# Changing a nanobody against FlbT, one design at a time

The target is the flagellar biosynthesis regulator FlbT from Pseudomonadota: MPLKIILKPHEKIFLAGAVIENGSTRASFTVLNDAAILREKDILTEAKADTPCKLAYFLVQLMYMDGENAAGYQERFAVLAREIAAADPNTAELLNEIAQMVLQQKYYPALRLANQLIAYEKGLTEHGKESS

The starting binder is a nanobody, numbered sequentially rather than by an antibody scheme: QVQLVESGGGLVQAGASLRLSCAASGSTFNVIIYRMGWYRQAPGKQRELVAAIAVYVGSTNYADSVKGRFTISRDRAKNMVYLQMNSLKPEDTAVYYCNFKLFSGGRFGQSWGQGTQVTVSS

This is the structural model for those sequences.
């Protein structure tokens, strides 16, 4: 299905391997084919993937953006997901849902679920101070 | 409890190399070690980051003063981190500490080693 994209002035977008920056005015266009699409606000940089759940998001993001290497990213995601669930069983249900989406190659839906995992993790930081 | 043990420090002349190692001991059952790093503290100075590695993806971060001379690496299966220090300078003289960032039991934490002395003479 075609996907209509609206970009704010100067908004960046990842589209099919390219990073595109909009000009000074709002733009509208339609993507007619299947392509990997991520808005700048949804792209997590490797440097900012500095917690377990952010790392899980980052690996799914790589599967989506770099499909040639998706199998390797999926293997690393599976290890990490299993370890997160073991370290905090409250994450197990959500991680299973993400893993199911990944197995079906539904990477964008998997990223939406992984955002919920990051939100959960943020709540842990706000309630519990670091122990050690 | 995860406990860290550094090794590989010593006294060397400027221009020499050293390799630091840090190993986790104790139980790592249901513990995620997701970031490993090396910090250093010279006399009268605050502890500063030297190098860090994101365990699951392998990305690294270095202090500007050590870029091109130091290399961090890890062995995830053995829960070990290494710091290869080449072209050592007297200003690299410090106690070097390893640090692991942890997640376990729904809580974030970290562990520090006891430190290993590196002394670089001119």
């Amino acid at each position: 299905m075609p996907l209509k994209i609206i970009l704010k002035p100067h908004e960046k977008i990842f589209l099919a391997g390219a990073v595109i920056e909009n000009g000074s005015t709002r733009a509208s266009f339609t993507v007619l084919n299947d392509a990997a699409i991520l808005r700048e606000k949804d792209i997590l940089t490797e440097a900012k993937a500095d917690t377990p759940c952010k790392l899980a998001y980052f690996l799914v993001q790589l599967m989506y953006m770099d499909g040639e290497n998706a199998a390797g990213y999926q293997e690393r995601f599976a290890v990490l997901a299993r370890e997160i669930a073991a370290a905090d069983p409250n994450t197990a249900e959500l991680l299973n849902e993400i893993a199911q989406m990944v197995l079906q190659q539904k990477y964008y839906p998997a990223l939406r679920l992984a955002n919920q995992l990051i939100a959960y993790e943020k709540g842990l930081t706000e309630h519990g101070k670091e122990s050690s | 409890q995860v406990q860290l043990v550094e090794s590989g420090g010593g006294l060397v002349q400027a221009g020499a190399s050293l390799r630091l190692s840090c190993a986790a001991s104790g139980s790592t059952f249901n513990v995620i070690i997701y970031r490993m790093g090396w910090y250093r503290q010279a006399p009268g100075k605050q502890r500063e980051l030297v190098a860090a590695i994101a365990v699951y993806v392998g990305s690294t971060n270095y202090a500007d003063s050590v870029k091109g001379r130091f290399t961090i690496s890890r062995d995830r299966a053995k829960n070990m981190v290494y710091l290869q220090m080449n072209s050592l300078k007297p200003e690299d003289t410090a106690v070097y500490y390893c640090n692991f960032k942890l997640f376990s039991g729904g809580r974030f934490g970290q562990s520090w080693g006891q430190g290993t002395q590196v002394t670089v003479s001119s």

All structures and binding effects described here are computed predictions, not measurements.

## Design 1: Tyr34Val, Phe103Tyr and Arg107Tyr

In the binder's CDR1 loop, Tyr34 rests on target Asp50, Thr51 and Pro52. In CDR3, Phe103 lies against target Pro52, Ala87, Asp88 and Leu124, while Arg107 grazes target Ser131.

Engineered into the starting binder, the three changes loosen predicted binding, and none is kept. No reliable bound structure emerges. Losing the ring at 34 or burying a hydroxyl at 103 could be costly, but the effects cannot be separated.

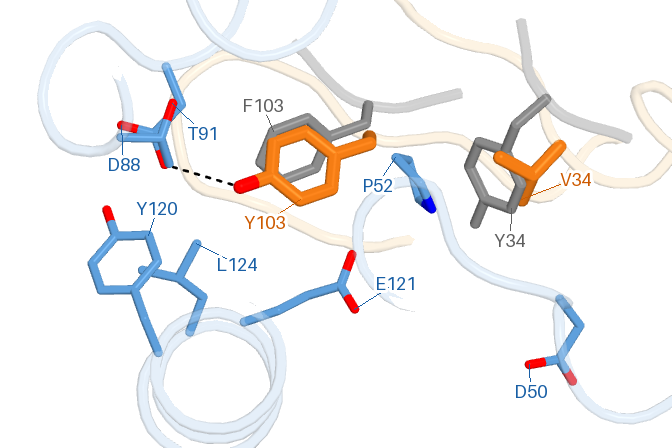
Phe103Tyr and Tyr34Val, with old side chains in gray, new ones in orange, and target residues including Asp50, Pro52, Asp88 and Leu124 in blue. Only one of the repeated predictions is pictured each time, with dashes for its possible hydrogen bonds; the text goes by what most predictions agree on, which may be fewer bonds.

## Design 2: Asn30Gly, Ile32Leu and Val57Ile

In CDR1, Asn30 touches target Ala86, and Ile32 sits among target Pro52, Glu83, Ile84 and Ala87. In CDR2, Val57 meets target Glu46, Leu55 and Phe58.

Together, these changes are predicted to make the binder far more potent at binding FlbT, and this becomes the best design so far. Gly30 only brushes target Ala86 and Ala87, Leu32 gives up target Ala87, and Ile57 keeps valine's partners. Binder Tyr34 also loses target Asp50. The reshaped aliphatic side chains may fit the target's helices better, though this design alone credits no single change.

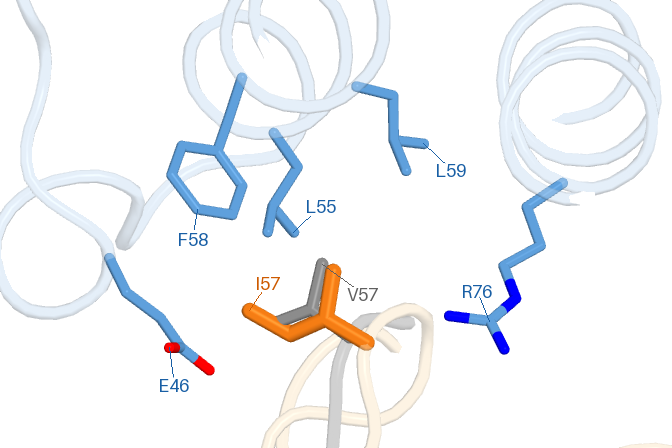
Val57Ile beside target Glu46, Leu55 and Phe58.

## Design 3: Tyr34Asn, Ser59Asn and Phe103Arg

Binder Tyr34 now covers target Thr51 and Pro52, and binder Ser59 hydrogen-bonds to target Glu46. Binder Phe103 occupies the patch around target Pro52 and Leu124.

This variant is expected to bind far less strongly than the best design so far and is dropped. Its placement on FlbT is uncertain. Trading two aromatic rings for polar or charged groups plausibly strips the nonpolar cover from target Pro52, and the change at 59 may add to the harm.

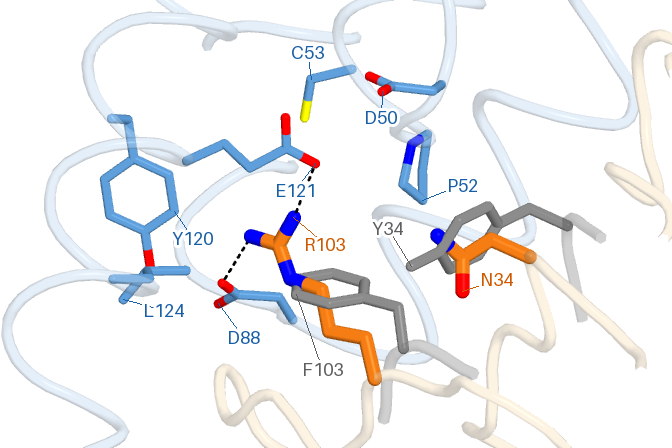
Phe103Arg and Tyr34Asn near target Asp50, Pro52, Asp88 and Leu124.

## Design 4: Phe108Tyr

This change adds a hydroxyl to Phe108 in CDR3, whose ring lies against target Pro52, Glu121 and Thr125.

With Phe108Tyr in place, the modelled binder engages the target less well than the best design so far, so phenylalanine stays. Tyrosine keeps the same neighbours and gains a hydrogen bond to target Glu121. That bond may not repay the cost of pulling water away from the hydroxyl and the carboxylate.

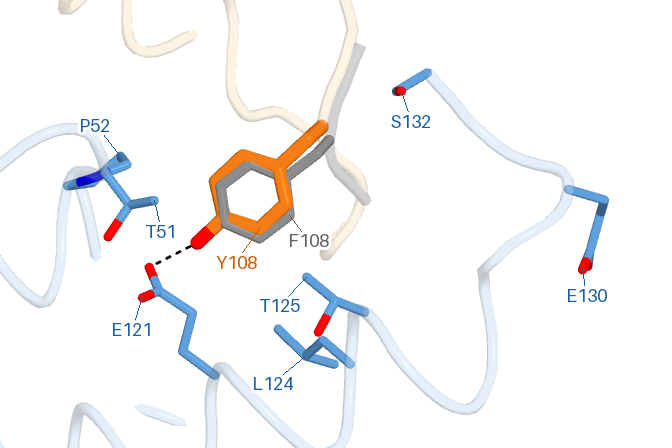
Phe108Tyr with target Pro52, Glu121 and Thr125.

## Design 5: Leu32Ile

Binder Leu32, which contacts target Pro52, Glu83 and Ile84, returns to the starting isoleucine.

Once this change is made, the binder is predicted to hold the target far more loosely, and leucine is retained. Ile32 regains target Ala87, and binder Tyr34 regains target Asp50, so lost contacts do not explain the result. Isoleucine branches closer to the backbone and may strain the fit. This isolated reversal suggests that Leu32 contributes substantially to the gain in design 2.

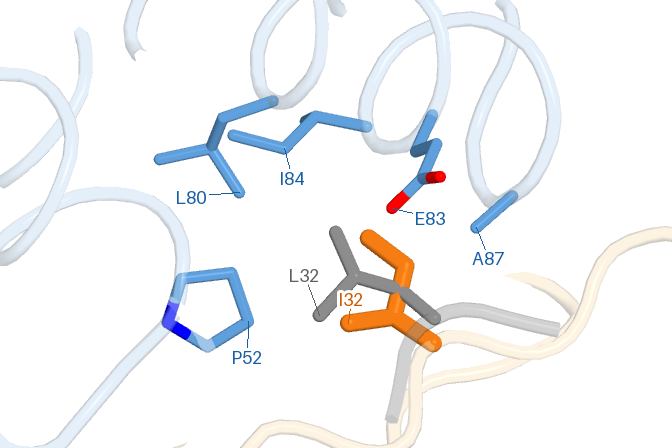
Leu32Ile among target Pro52, Glu83, Ile84 and Ala87.

## Design 6: Tyr34Asp

A short acidic side chain replaces binder Tyr34, the ring over target Thr51 and Pro52.

Predicted affinity falls sharply relative to the best design so far, and the change is discarded. Asp34 hardly reaches target Asp50, Thr51 and Pro52, and binder Ser59 loses its packing against target Glu46. The likely cost is the missing ring, perhaps compounded by placing a negative charge near target Asp50.

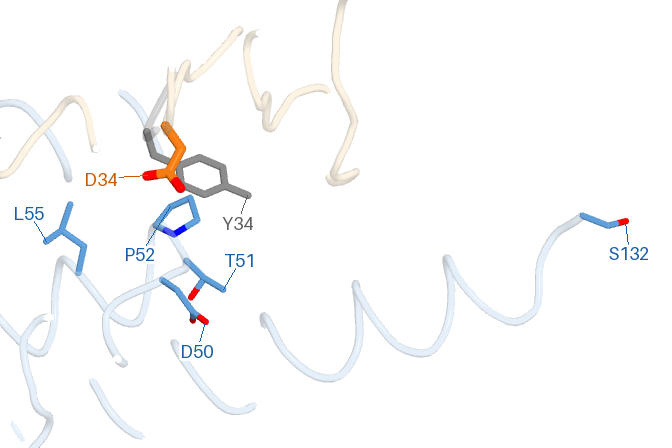
Tyr34Asp facing target Asp50, Thr51 and Pro52.

## Design 7: Tyr56Arg

Tyr56, in the binder's CDR2, leans on target Leu80 and hydrogen-bonds to target Glu83.

Built into the best design so far, Tyr56Arg greatly weakens computed binding and is not carried forward. There is no dependable model of its contacts. Arginine might seem a natural partner for target Glu83, but target Arg76 is also close and could repel it.

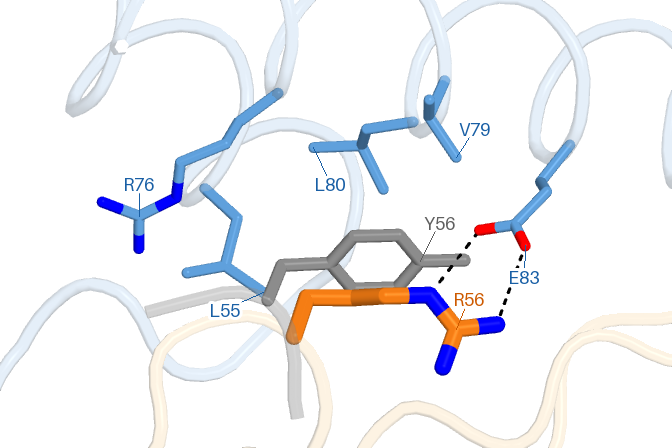
Tyr56Arg near target Arg76, Leu80 and Glu83.

## Design 8: Tyr34Ala, Lys101Ser and Ser104Glu

Binder Tyr34 lies on target Thr51 and Pro52. In CDR3, Lys101 has no consistent target partner, and Ser104 only skims target Ala87.

The variant probably binds much less strongly, according to the prediction, and is set aside. It settles into no clear bound arrangement. The result fits the other losses of the Tyr34 ring, although the two CDR3 changes make that loop more negative and could also hurt near this acidic surface.

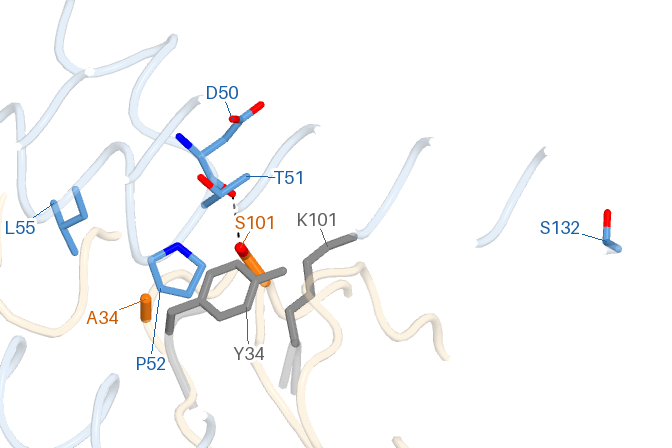
Tyr34Ala and Lys101Ser with target Asp50, Thr51, Pro52 and Leu55.

## Design 9: Tyr56Asn, Ile57Val and Phe108Tyr

Binder Tyr56 contacts target Leu80 and Glu83, Ile57 meets target Glu46, Leu55 and Phe58, and Phe108 touches target Pro52, Glu121 and Thr125.

With all three changes in place, predicted engagement is far worse than for the best design so far, which stands. Asn56 keeps target Leu80 but loses Glu83, Val57 exchanges target Glu46 for Leu59, and Tyr108 again hydrogen-bonds to target Glu121. Phe108Tyr is unfavorable alone, and shrinking the two CDR2 side chains probably deepens the loss.

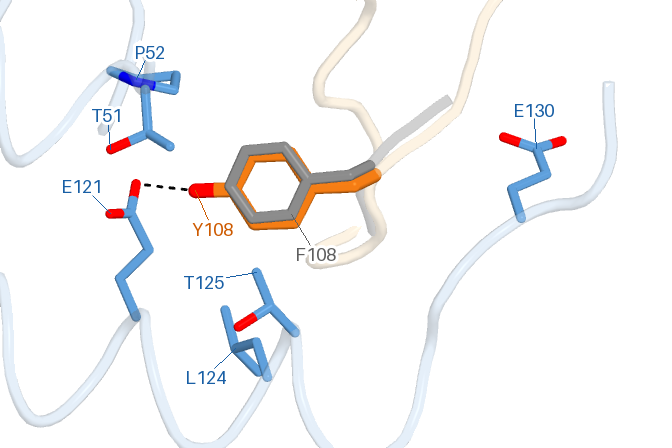
Phe108Tyr next to target Pro52, Glu121 and Thr125.

## Design 10: Ile57Leu

Binder Ile57, against target Glu46, Leu55 and Phe58, becomes its isomer leucine.

Ile57Leu is expected to leave the binder about as potent as the best design so far, and isoleucine stays. Leucine reaches the same target residues, while binder Tyr56 picks up target Leu55 and binder Ser59 loses its packing on target Glu46. Branching appears to matter less here than at binder position 32.

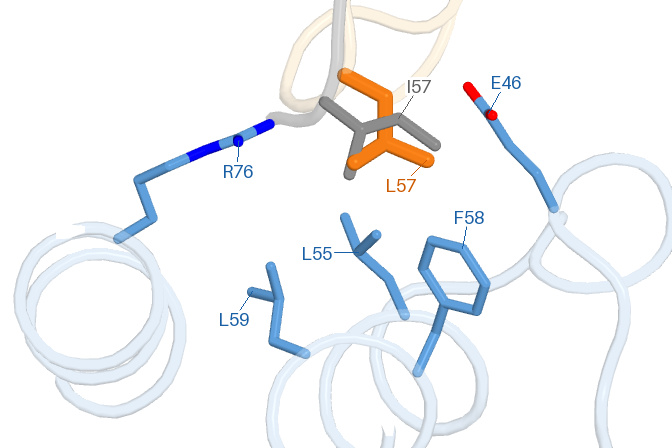
Ile57Leu beside target Glu46, Leu55 and Phe58.

## Design 11: Ala54Ile

Ala54, in the binder's CDR2, makes no lasting contact with FlbT.

Once Ala54Ile is introduced, the modelled binder grips the target more tightly, making this the best design so far. Ile54 reaches target Leu55, while binder Tyr56 stops packing against target Glu83 but keeps the hydrogen bond. The larger side chain probably fills a gap and shields nonpolar surface that alanine leaves exposed.

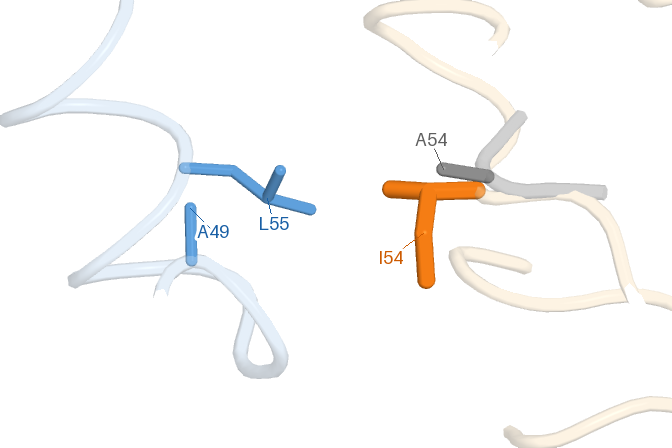
Ala54Ile with target Ala49 and Leu55.

## Design 12: Phe108Glu

A carboxylate replaces the ring of binder Phe108, which rests on target Pro52, Glu121 and Thr125.

Computed affinity drops steeply, and phenylalanine is kept. The variant cannot be placed on the target with confidence. Glutamate would probably sacrifice the ring's packing and bring a like charge close to target Glu121.

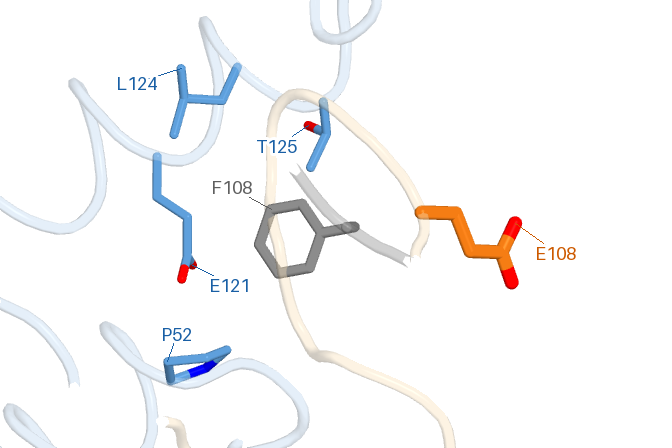
Phe108Glu, laid onto the earlier design's pose, near target Pro52, Glu121, Leu124 and Thr125.

## Design 13: Ile57Met

In the best design so far, binder Ile57 touches target Glu46, Leu55, Phe58 and Leu59.

Engineered into that design, Ile57Met loosens predicted binding and is left behind. Methionine retains only target Phe58 and Leu59. Elsewhere, binder Tyr56 regains packing on target Glu83, and binder Leu32 loses target Leu80. A flexible, unbranched chain may fill this site less snugly than isoleucine or leucine.

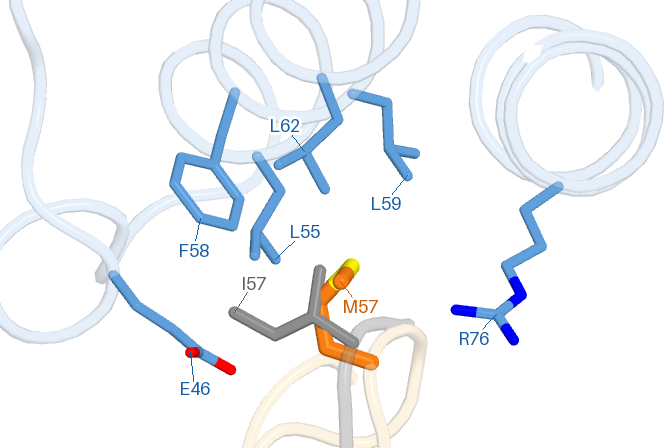
Ile57Met among target Glu46, Leu55, Phe58 and Leu59.

## Design 14: Tyr56Glu

Binder Tyr56 still rests on target Leu80 and hydrogen-bonds to target Glu83.

Tyr56Glu is predicted to render the binder more potent at binding FlbT, and this becomes the best design so far. Glu56 lies against target Leu55 and Leu59 and forms both a salt bridge and a backbone hydrogen bond with target Arg76. Binder Ile54 gains target Asp50, while binder Ile57 loses target Glu46 and Leu59. Pairing with the target's positive charge is the likely benefit, which fits the poor showing of arginine here and is something neutral asparagine cannot supply.

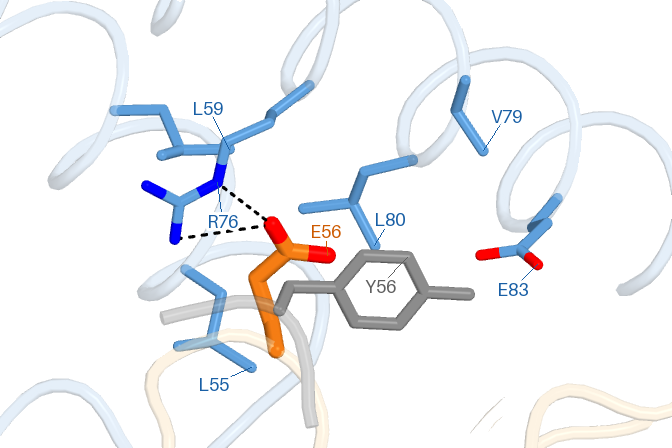
Tyr56Glu with target Leu55, Leu59, Arg76, Leu80 and Glu83.

## Design 15: Leu32Ile

Isoleucine is tried again at binder position 32, where leucine now contacts target Pro52, Leu80, Glu83 and Ile84.

The Leu32Ile variant is expected to bind less strongly than the best design so far, so leucine remains. Ile32 trades target Leu80 for Ala87, and binder Ile57 recovers target Glu46. The same preference in two backgrounds suggests that leucine's shape suits this site better.

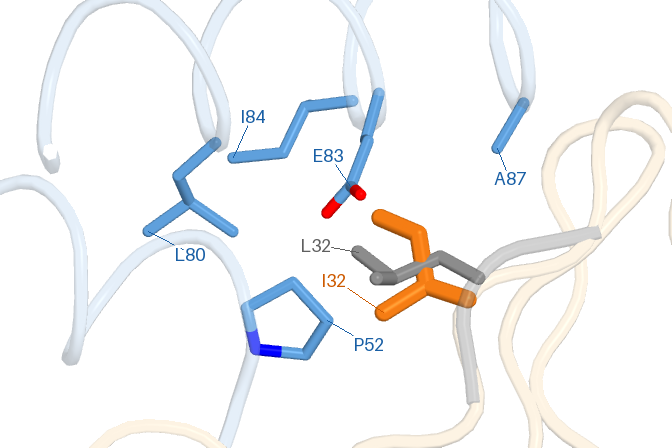
Leu32Ile near target Pro52, Leu80, Ile84 and Ala87.

## Design 16: Gln110Ser

Gln110, in the binder's CDR3, makes only glancing contact with Ser131 and Ser132 at the end of the target chain.

With Gln110Ser in place, the modelled binder engages the target about as well as the best design so far, and the change is not adopted. Ser110 forms a backbone-to-backbone hydrogen bond with target Ser131. That tail is probably mobile, so a bond to it may be worth little.

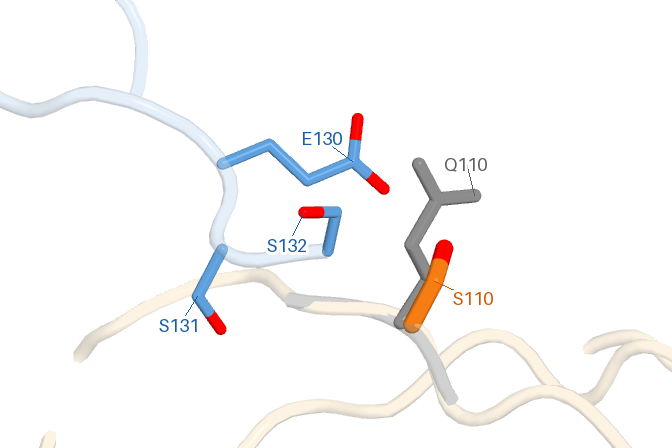
Gln110Ser beside target Glu130, Ser131 and Ser132.

## What FlbT wants from a binder

The best overall is design 14, which carries Asn30Gly, Ile32Leu, Ala54Ile, Tyr56Glu and Val57Ile. It is predicted to bind far better than the starting nanobody, with a confidently modelled interface.

Its sequence is: QVQLVESGGGLVQAGASLRLSCAASGSTFGVLIYRMGWYRQAPGKQRELVAAIIVEIGSTNYADSVKGRFTISRDRAKNMVYLQMNSLKPEDTAVYYCNFKLFSGGRFGQSWGQGTQVTVSS

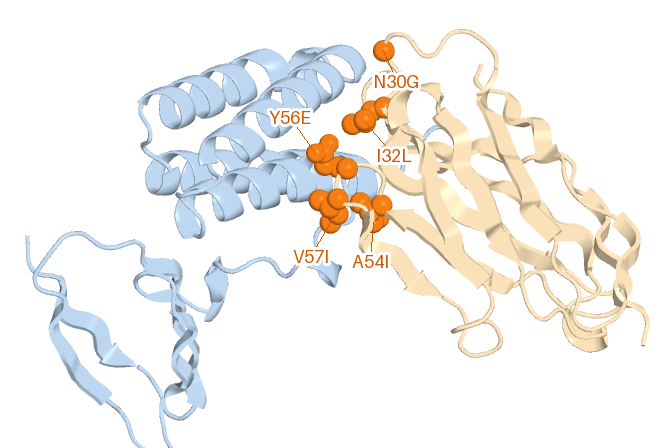
The whole final complex, with the target in pale blue, the binder in pale orange, and side chains that differ from the start as orange spheres.

The predictions favor a largely nonpolar collar around target Pro52, built from binder Leu32 and the rings of Tyr34, Phe103 and Phe108. The case for Phe103 is less direct, since it is never changed alone. Nearby, binder Gly105 and Gly106 hydrogen-bond to the backbone of target Ala87.

In CDR2, they favor isoleucine at 54 and isoleucine or leucine at 57 to cover target Leu55 and Phe58, with glutamate at 56 to pair with target Arg76. Binder Ser59 rests against target Glu46.

They argue against isoleucine at binder position 32, small replacements for the ring at 34, arginine at 56, methionine at 57, and tyrosine or glutamate at 108. An added hydrogen bond alone does not improve predicted binding at 108 or 110; close nonpolar fit and a well-placed opposite charge appear to matter more.